Designing an antibody Fv against a bacterial DUF433 domain-containing protein

Our target is a bacterial DUF433 domain-containing protein: MKARFPVPGLERITFDPEVMGGRACIRDTRVTVSLILNLLANGMQVHEILEAYPYLEPEDIHQALKYAAWLSEEWVVPLSPETP

We start from this Fv, numbered sequentially along each chain: VH: DVQLQESGPSLVKPSQTLSLTCSVTGDSVSNRVWSWIRKFPGNRLEYMGFVSPDGITDYNPSLKSRISITRDTSKNQYYLDLNSVTTEDTATYYCANDGGSYWGQGTLVTVSA VL: DIVLTQSPATLSVTPGNSVSLSCRASQSIEYFLHWYQQKSHESPRLLIKYGSELASGIPSRFSGSGSGTDFTLSINSVETEDFGMYFCQQRYRLPFTFGGGTKLEIK

A model of the two together, with the target as the first chain:
Amino acid sequence: MKARFPVPGLERITFDPEVMGGRACIRDTRVTVSLILNLLANGMQVHEILEAYPYLEPEDIHQALKYAAWLSEEWVVPLSPETP
Amino acid sequence: DVQLQESGPSLVKPSQTLSLTCSVTGDSVSNRVWSWIRKFPGNRLEYMGFVSPDGITDYNPSLKSRISITRDTSKNQYYLDLNSVTTEDTATYYCANDGGSYWGQGTLVTVSA
Amino acid sequence: DIVLTQSPATLSVTPGNSVSLSCRASQSIEYFLHWYQQKSHESPRLLIKYGSELASGIPSRFSGSGSGTDFTLSINSVETEDFGMYFCQQRYRLPFTFGGGTKLEIK
Repeated sequence: MKARFPVPGLERITFDPEVMGGRACIRDTRVTVSLILNLLANGMQVHEILEAYPYLEPEDIHQALKYAAWLSEEWVVPLSPETP
Repeated sequence: DVQLQESGPSLVKPSQTLSLTCSVTGDSVSNRVWSWIRKFPGNRLEYMGFVSPDGITDYNPSLKSRISITRDTSKNQYYLDLNSVTTEDTATYYCANDGGSYWGQGTLVTVSA
Repeated sequence: DIVLTQSPATLSVTPGNSVSLSCRASQSIEYFLHWYQQKSHESPRLLIKYGSELASGIPSRFSGSGSGTDFTLSINSVETEDFGMYFCQQRYRLPFTFGGGTKLEIK
């Protein structure tokens, strides 16, 4: 049974323990939200990303950005030495 | 300077497999997303599918059970296989990079008994 | 599938006049629309990318505008070499569907 946990309201952002170690990914692909954000941050335009990954859609990119924006509003505690 | 050229039979019988080759020069077939598009009589264009550098393929749902797109990096070619053809598959077939900047000349394939 | 409706089906124009061709999408495709020209016995030629970006080597008399669902290809001062078929293609969601085309012909 596939374990996939969409973020409410951001159905294209998924977490599956068996895919990329449970990192946030786009739908049923192995493309991580982190990859998308890093490509954008390094100056790649949305349409250039979609040209390289044509199985993605513009809404996938929009939801990756909305997910990141949502995270940036959360109270975040470092997990490093105190989490298993 | 990227150039594309389709090759394959111009006549195919119903129920057979249509097989076409696109020969690519000026770039490696592994570097771009490559697609097949066909144009029916009456000027209707249909996007058939693609193969990407990471080997991912996706096919138009109207063709999904019948279509396969593959590539051979040693020959710098990619291919279209369309199974179980009918006369409705008569069209001019084009290979192209997916972004649409480079197209082959097109090859007319007629499906008839 | 996203349906693209092109209008008019045929457009007659005297060389030197300007024309506009319409492409309407069945849902928003943002700016993800390409325009192609196809003359008799030729392969499609990319004219406009992403709604408004002129493709390499295309004369500046061609321009694209619009976003969302309504897109326009404009040809300022049509030349005799411009007659032929024009197709829009959406790049928003697979399969990347085409419009039915507009035939541009001499009046």

Nothing here is measured; every structure and every outcome is a prediction.

Our first candidate is VL R93S. This CDR-L3 arginine rests against target E57 and forms a salt bridge with it, though it also sits near the like-charged target R12. Carrying R93S, the binder is predicted to bind less readily. Serine still touches E57, so a long, positive side chain is probably worth more here than relief from R12. The starting Fv remains our working design.

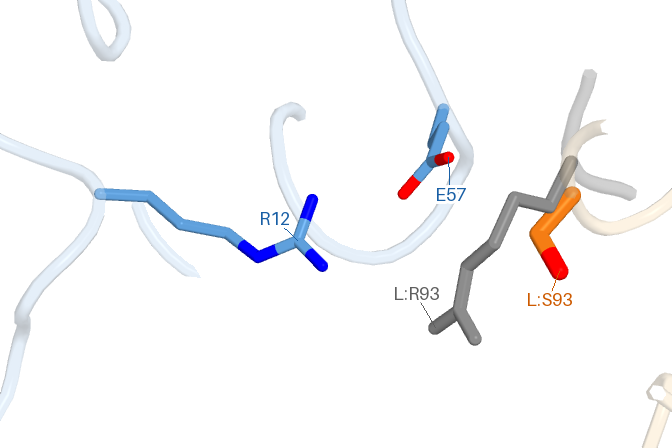
VL R93S beside target R12 and E57, with the old side chain in gray, the new one in orange and target residues in blue. Here and below, any dashes link polar atoms that lie close in one sampled model; the description keeps to bonds found in a majority of the models.

Next comes VH I56V, in CDR-H2, where isoleucine leans on target Y55. Under this variant, the modelled interaction is favoured. Valine keeps the contact, and VL L94 now reaches Y55 too. Perhaps removing a methyl group lets the ring settle between the two chains. We carry I56V forward.

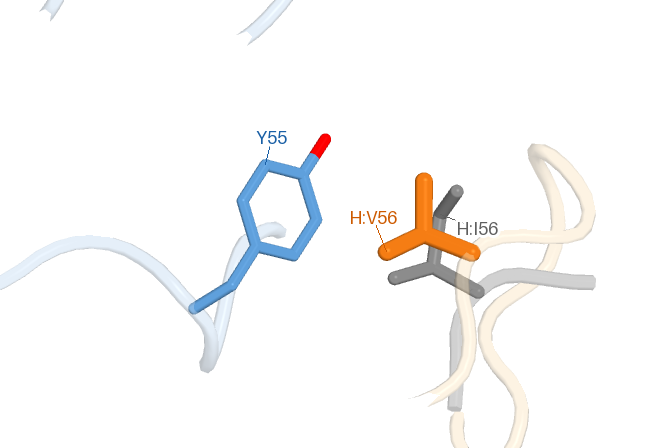
VH I56V beside target Y55.

Now take VH T57I/G99A with VL R93K. The VH residues, in CDR-H2 and CDR-H3, have no lasting target contact, while the arginine pairs with target E57. Provided all three substitutions are present, the binder's hold is expected to tighten. VH I57 makes no steady contact, VH A99 grazes target E51, and VL K93 lies against E57 without the salt bridge or the close approach to target R12. We cannot divide the credit, and all three join the working design.

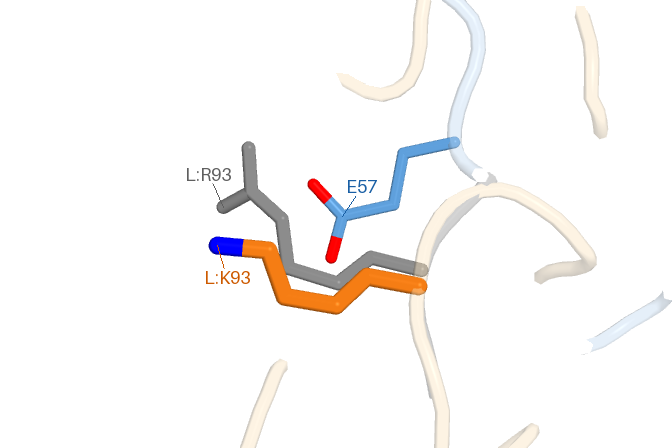
VL R93K beside target E57.

VH V33I/V56N changes the CDR-H1 valine on target P54 and the CDR-H2 valine on target Y55. With these in place, predicted engagement is far worse than for the working design. No reliable pose emerges, so we have no new contacts to read. Crowding at P54 or a polar amide against Y55 could be responsible.

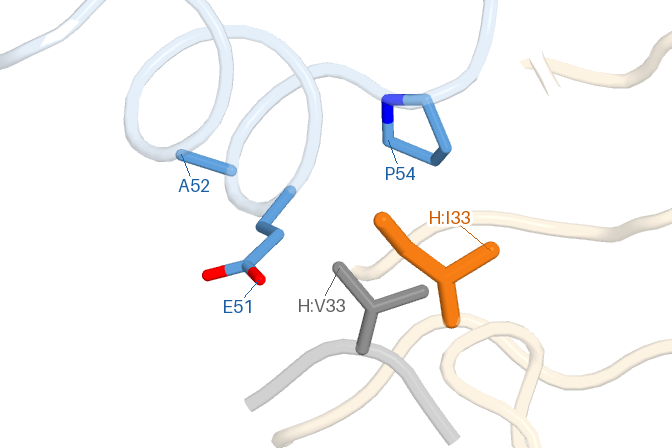
VH V33I with target E51, A52 and P54.

Consider VL F96L, in CDR-L3, where phenylalanine lies against target P54. With leucine there, the binder is expected to bind less readily. Leucine has no steady contact, and VL K93 leaves target E57. Elsewhere, VH S52 meets P54, VH D54 settles against target Y55, and VL L94 gains a backbone hydrogen bond to E57. Aromatic faces pack well on proline, and these gains apparently cannot replace that pairing.

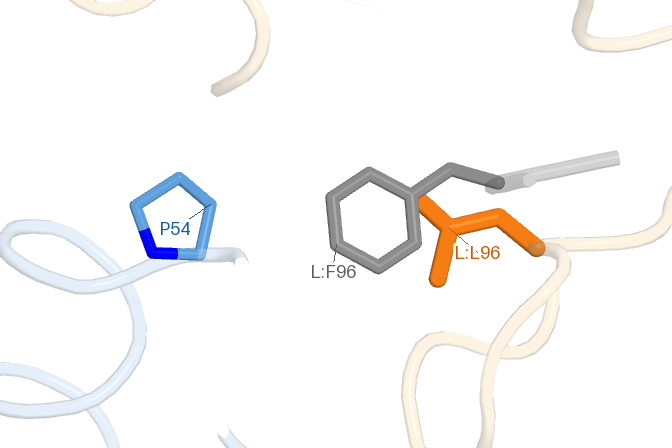
VL F96L beside target P54.

VL F96E exchanges that same ring on target P54 for an acid. Under this variant, the computed interaction is strongly disfavoured. Glutamate makes no lasting contact, although VH S52 reaches P54, VL E30 hydrogen-bonds to target H62, and VL L94 gains the backbone bond to target E57. A charge near an already acidic patch may compound the loss of the ring. We keep phenylalanine.

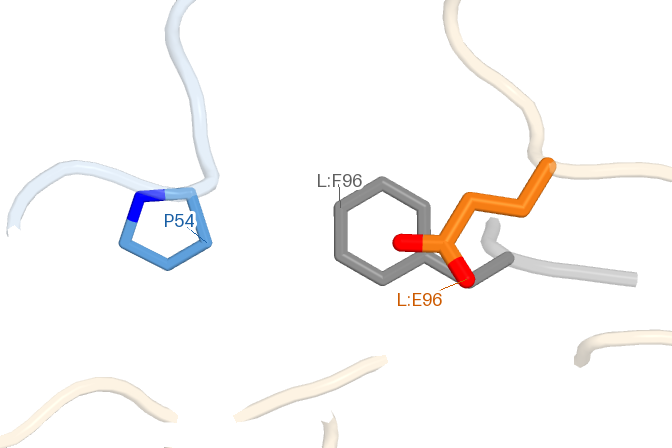
VL F96E beside target P54.

In CDR-H2, VH F50M replaces a ring that touches both target P54 and Y55. Provided methionine is present, the predicted grip stays about the same. It reaches both residues, which suggests that a large, flexible hydrophobic side chain can do this job too. The working design keeps VH F50.

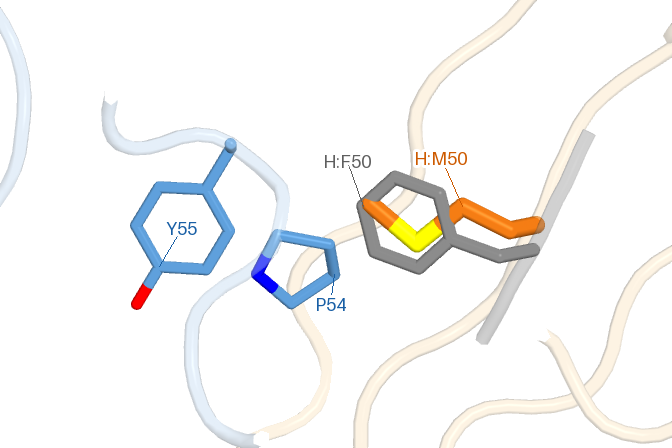
VH F50M with target P54 and Y55.

The next candidate combines VH V56F with VL F32M/Y50V. The valine touches target Y55, and the CDR-L1 phenylalanine covers target H47, L50 and P58. The CDR-L2 tyrosine rests on target H47 and E51, hydrogen-bonding to the latter. With these substitutions in place, modelled engagement is about as good as the working design's. VH F56 stays on Y55, but VL M32 keeps only L50 and VL V50 only H47. New packing, of VH D54 on Y55 and VL E30 on P58, may offset the losses. We adopt none of them.

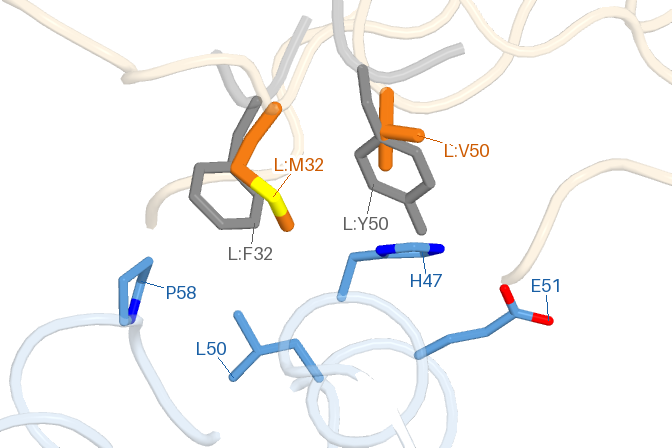
VL F32M/Y50V with target H47, L50, E51 and P58.

VL Y50S/Y92W changes that tyrosine on target H47 and E51 again, along with a CDR-L3 tyrosine on target P58. Bearing this pair, the binder is predicted to bind less readily. Tryptophan maintains the P58 contact, whereas serine only brushes H47 and loses the bond to E51. The serine is the likelier cause, though neither substitution is tested alone.

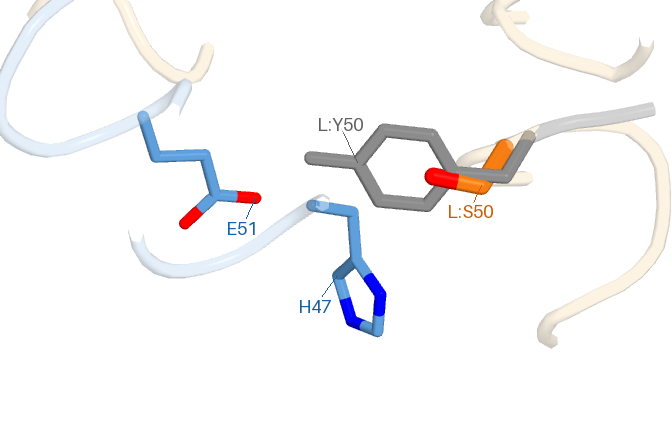
VL Y50S with target H47 and E51.

Now we pair VH V33F with VL Y31S. The valine sits on target P54, and the CDR-L1 tyrosine just skims target H47. Under this variant, interaction is predicted to be heavily disfavoured, and the binder cannot be placed with confidence. Both candidates that enlarge VH V33 behave this way, hinting at a tight space, but each carries a second substitution.

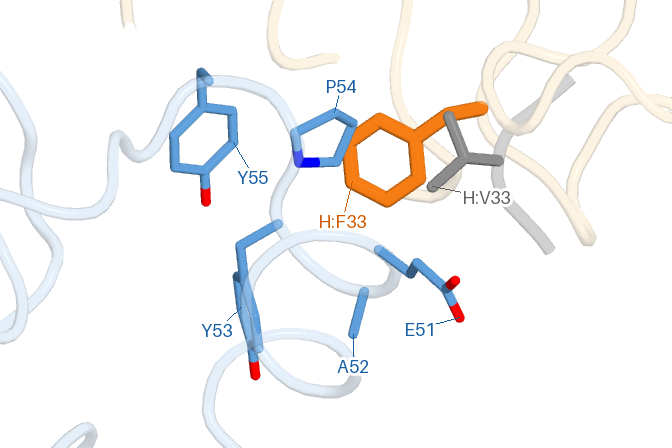
VH V33F with target E51, A52, Y53, P54 and Y55.

Take VH N31S with VL F32L. The CDR-H1 asparagine has no steady target contact, while the phenylalanine spans target H47, L50 and P58. Provided both substitutions are present, the computed hold tightens. Serine makes no lasting contact either, leucine touches the same residues only lightly, and VL E30 now rests on P58. A smaller side chain may let CDR-L1 sit differently, but the contacts do not really explain the gain. Both enter the working design.

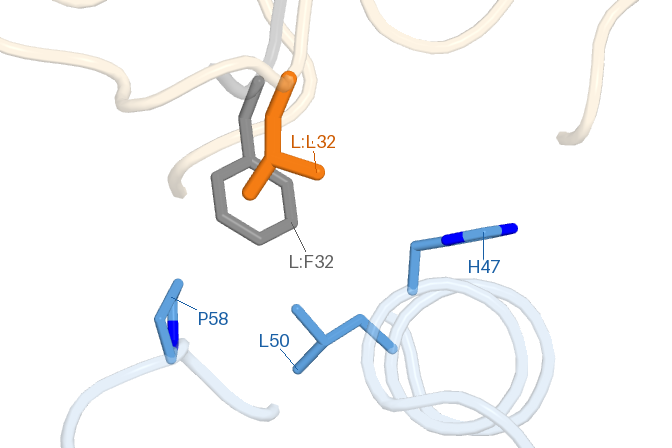
VL F32L with target H47, L50 and P58.

On this new background we revisit VL F96L, with the phenylalanine still against target P54. With leucine in place, predicted engagement falls far below the working design's. Leucine again finds no steady contact, and VL E30 comes away from target P58. Seeing a loss on two backgrounds strengthens the inference that the ring matters.

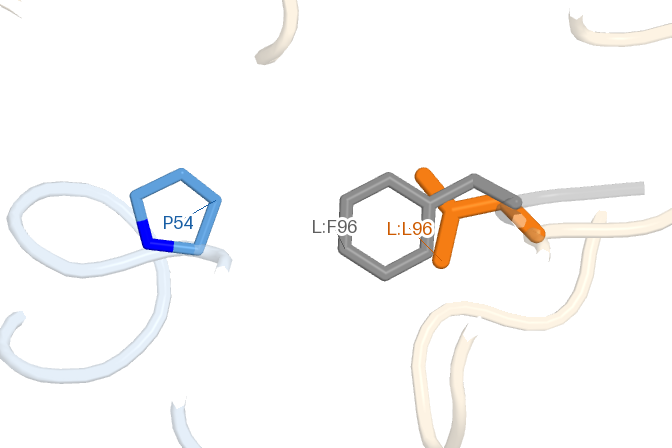
VL F96L next to target P54.

VH F50N/V56L comes with VL Y31T. Here the phenylalanine covers target P54 and Y55, the valine meets Y55, and the tyrosine now lies against target H47. So modified, the binder is expected to bind far less readily. Asparagine merely grazes P54, leucine retains Y55, and threonine loses H47. Contacts do appear between VH D58 and Y55, VL L32 and target P58, and VL L94 and P54. Losing hydrophobic bulk at VH 50 is a plausible cause, since methionine is tolerated there, but it is not isolated.

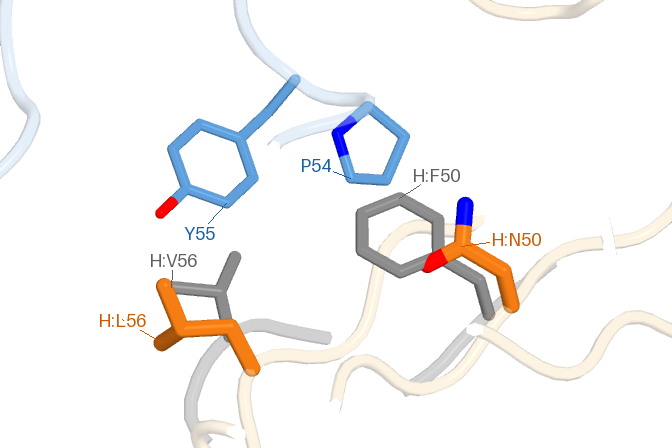
VH F50N/V56L with target P54 and Y55.

Next is VH D54G with VL Y50Q/F96E. The CDR-H2 aspartate hydrogen-bonds to target Y55, the tyrosine touches target H47 and bonds to target E51, and the phenylalanine meets target P54. Under this variant, the modelled interaction is greatly disfavoured. There is no trustworthy pose to inspect. VL F96E is very costly alone on an earlier background and may suffice, so we learn little about its companions.

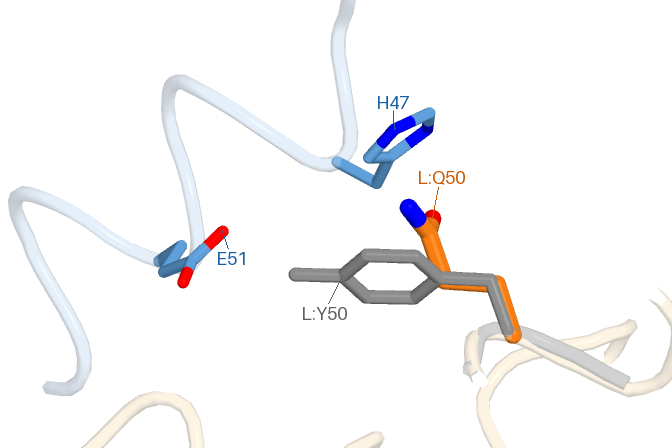
VL Y50Q with target H47 and E51, the variant superimposed on the earlier design's pose.

What about VL Y31G, which removes the CDR-L1 ring lying on target H47? Provided glycine is there, the binder's hold is predicted to remain much as it is. The contact disappears, so it probably contributes little. That also makes VL 31 a less likely culprit in the earlier combinations. The working design keeps its tyrosine.

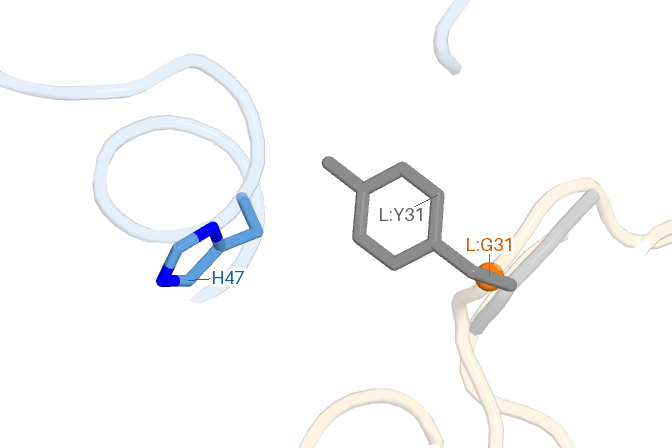
VL Y31G beside target H47.

VH D54N with VL K93I neutralises two charges: the aspartate bonded to target Y55 and the lysine alongside target E57. With both in place, computed engagement is worse than for the working design. Asparagine preserves the hydrogen bond and isoleucine still touches E57, though VL E30 leaves target P58. Losing the positive charge near E57 would fit what we see with serine at VL 93, but the asparagine may contribute.

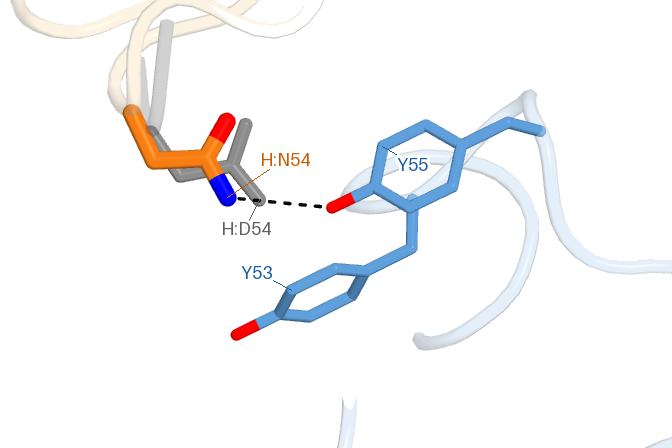
VH D54N with target Y53 and Y55.

VH S52N enlarges a CDR-H2 serine that only brushes target Y55. Given this substitution, the binder is predicted to bind less readily. Asparagine lightly touches target A52 and Y55, VH V33 gains A52, and VL L94 gains target P54. However, the hydrogen bond from VH D54 to Y55 is gone, so the larger side chain may disturb its neighbour's geometry. We keep serine.

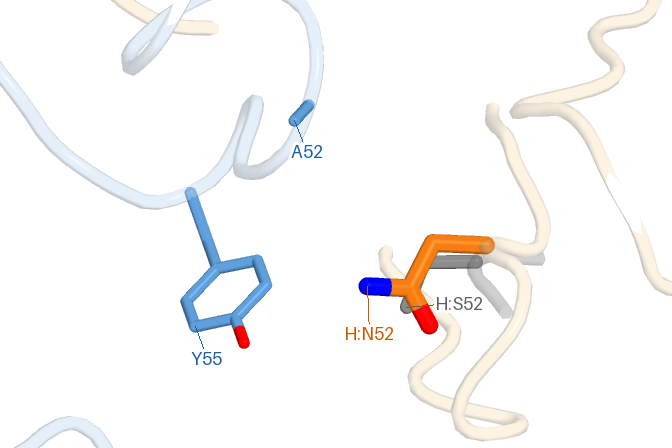
VH S52N with target A52 and Y55.

VL K93R/F96Y makes two conservative changes, to the lysine on target E57 and the phenylalanine on target P54. Under this variant, the predicted interaction is disfavoured. Arginine touches E57 without regaining its salt bridge, and tyrosine only skims target L50 and P54. VL E30 also loses target P58, and VL L94 loses target Y55. The added hydroxyl may unseat the ring, although we cannot separate its effect from the arginine's.

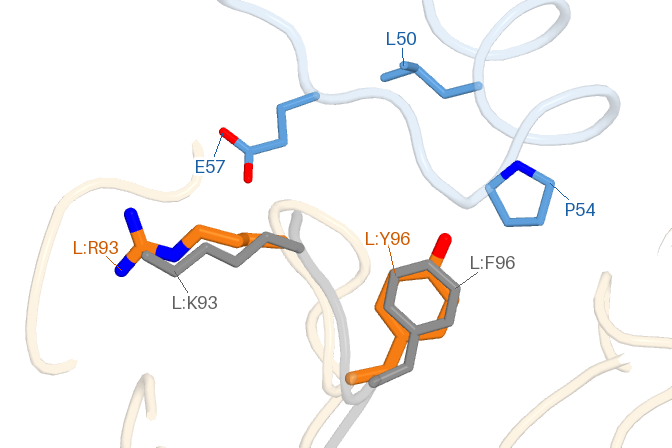
VL K93R/F96Y with target L50, P54 and E57.

Our best design overall therefore carries VH N31S/I56V/T57I/G99A and VL F32L/R93K. It is predicted to bind far better than the starting Fv, and its interface is modelled with confidence. Here is its sequence: VH: DVQLQESGPSLVKPSQTLSLTCSVTGDSVSSRVWSWIRKFPGNRLEYMGFVSPDGVIDYNPSLKSRISITRDTSKNQYYLDLNSVTTEDTATYYCANDAGSYWGQGTLVTVSA VL: DIVLTQSPATLSVTPGNSVSLSCRASQSIEYLLHWYQQKSHESPRLLIKYGSELASGIPSRFSGSGSGTDFTLSINSVETEDFGMYFCQQRYKLPFTFGGGTKLEIK

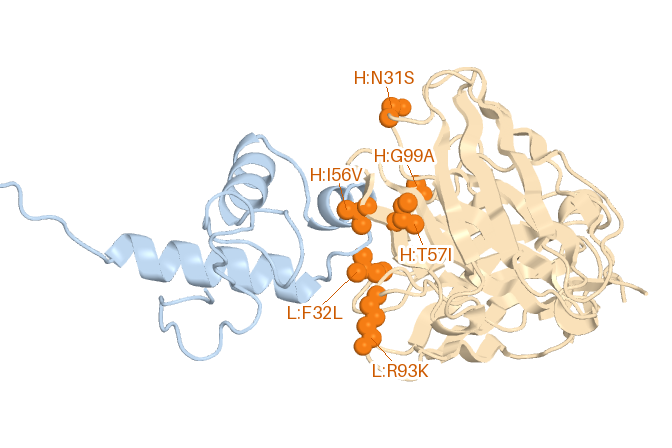
The whole final complex, with the target in pale blue, the binder in pale orange and side chains that differ from the start as orange spheres.

So what does this target want? The predictions favour hydrophobic cover over its loop residues P54 and Y55. Around P54, that means phenylalanine at VL 96, phenylalanine or methionine at VH 50, and probably nothing larger than valine at VH 33. Around Y55, they favour valine over isoleucine at VH 56, support from VL L94, and a hydrogen-bonding partner at VH 54 with a small serine nearby at VH 52.

Further out, they lean towards a long, positive side chain such as lysine at VL 93 beside target E57, and tyrosine at VL 50 against target H47 and E51. The best design also puts VH A99 against E51, and VL E30 and Y92 against target P58, while the rings at VL 31 and 32 appear dispensable. The predictions argue against leucine or an acid at VL 96, serine at VL 93 and asparagine at VH 52, and, less certainly, against small polar residues at position 50 of either binder chain.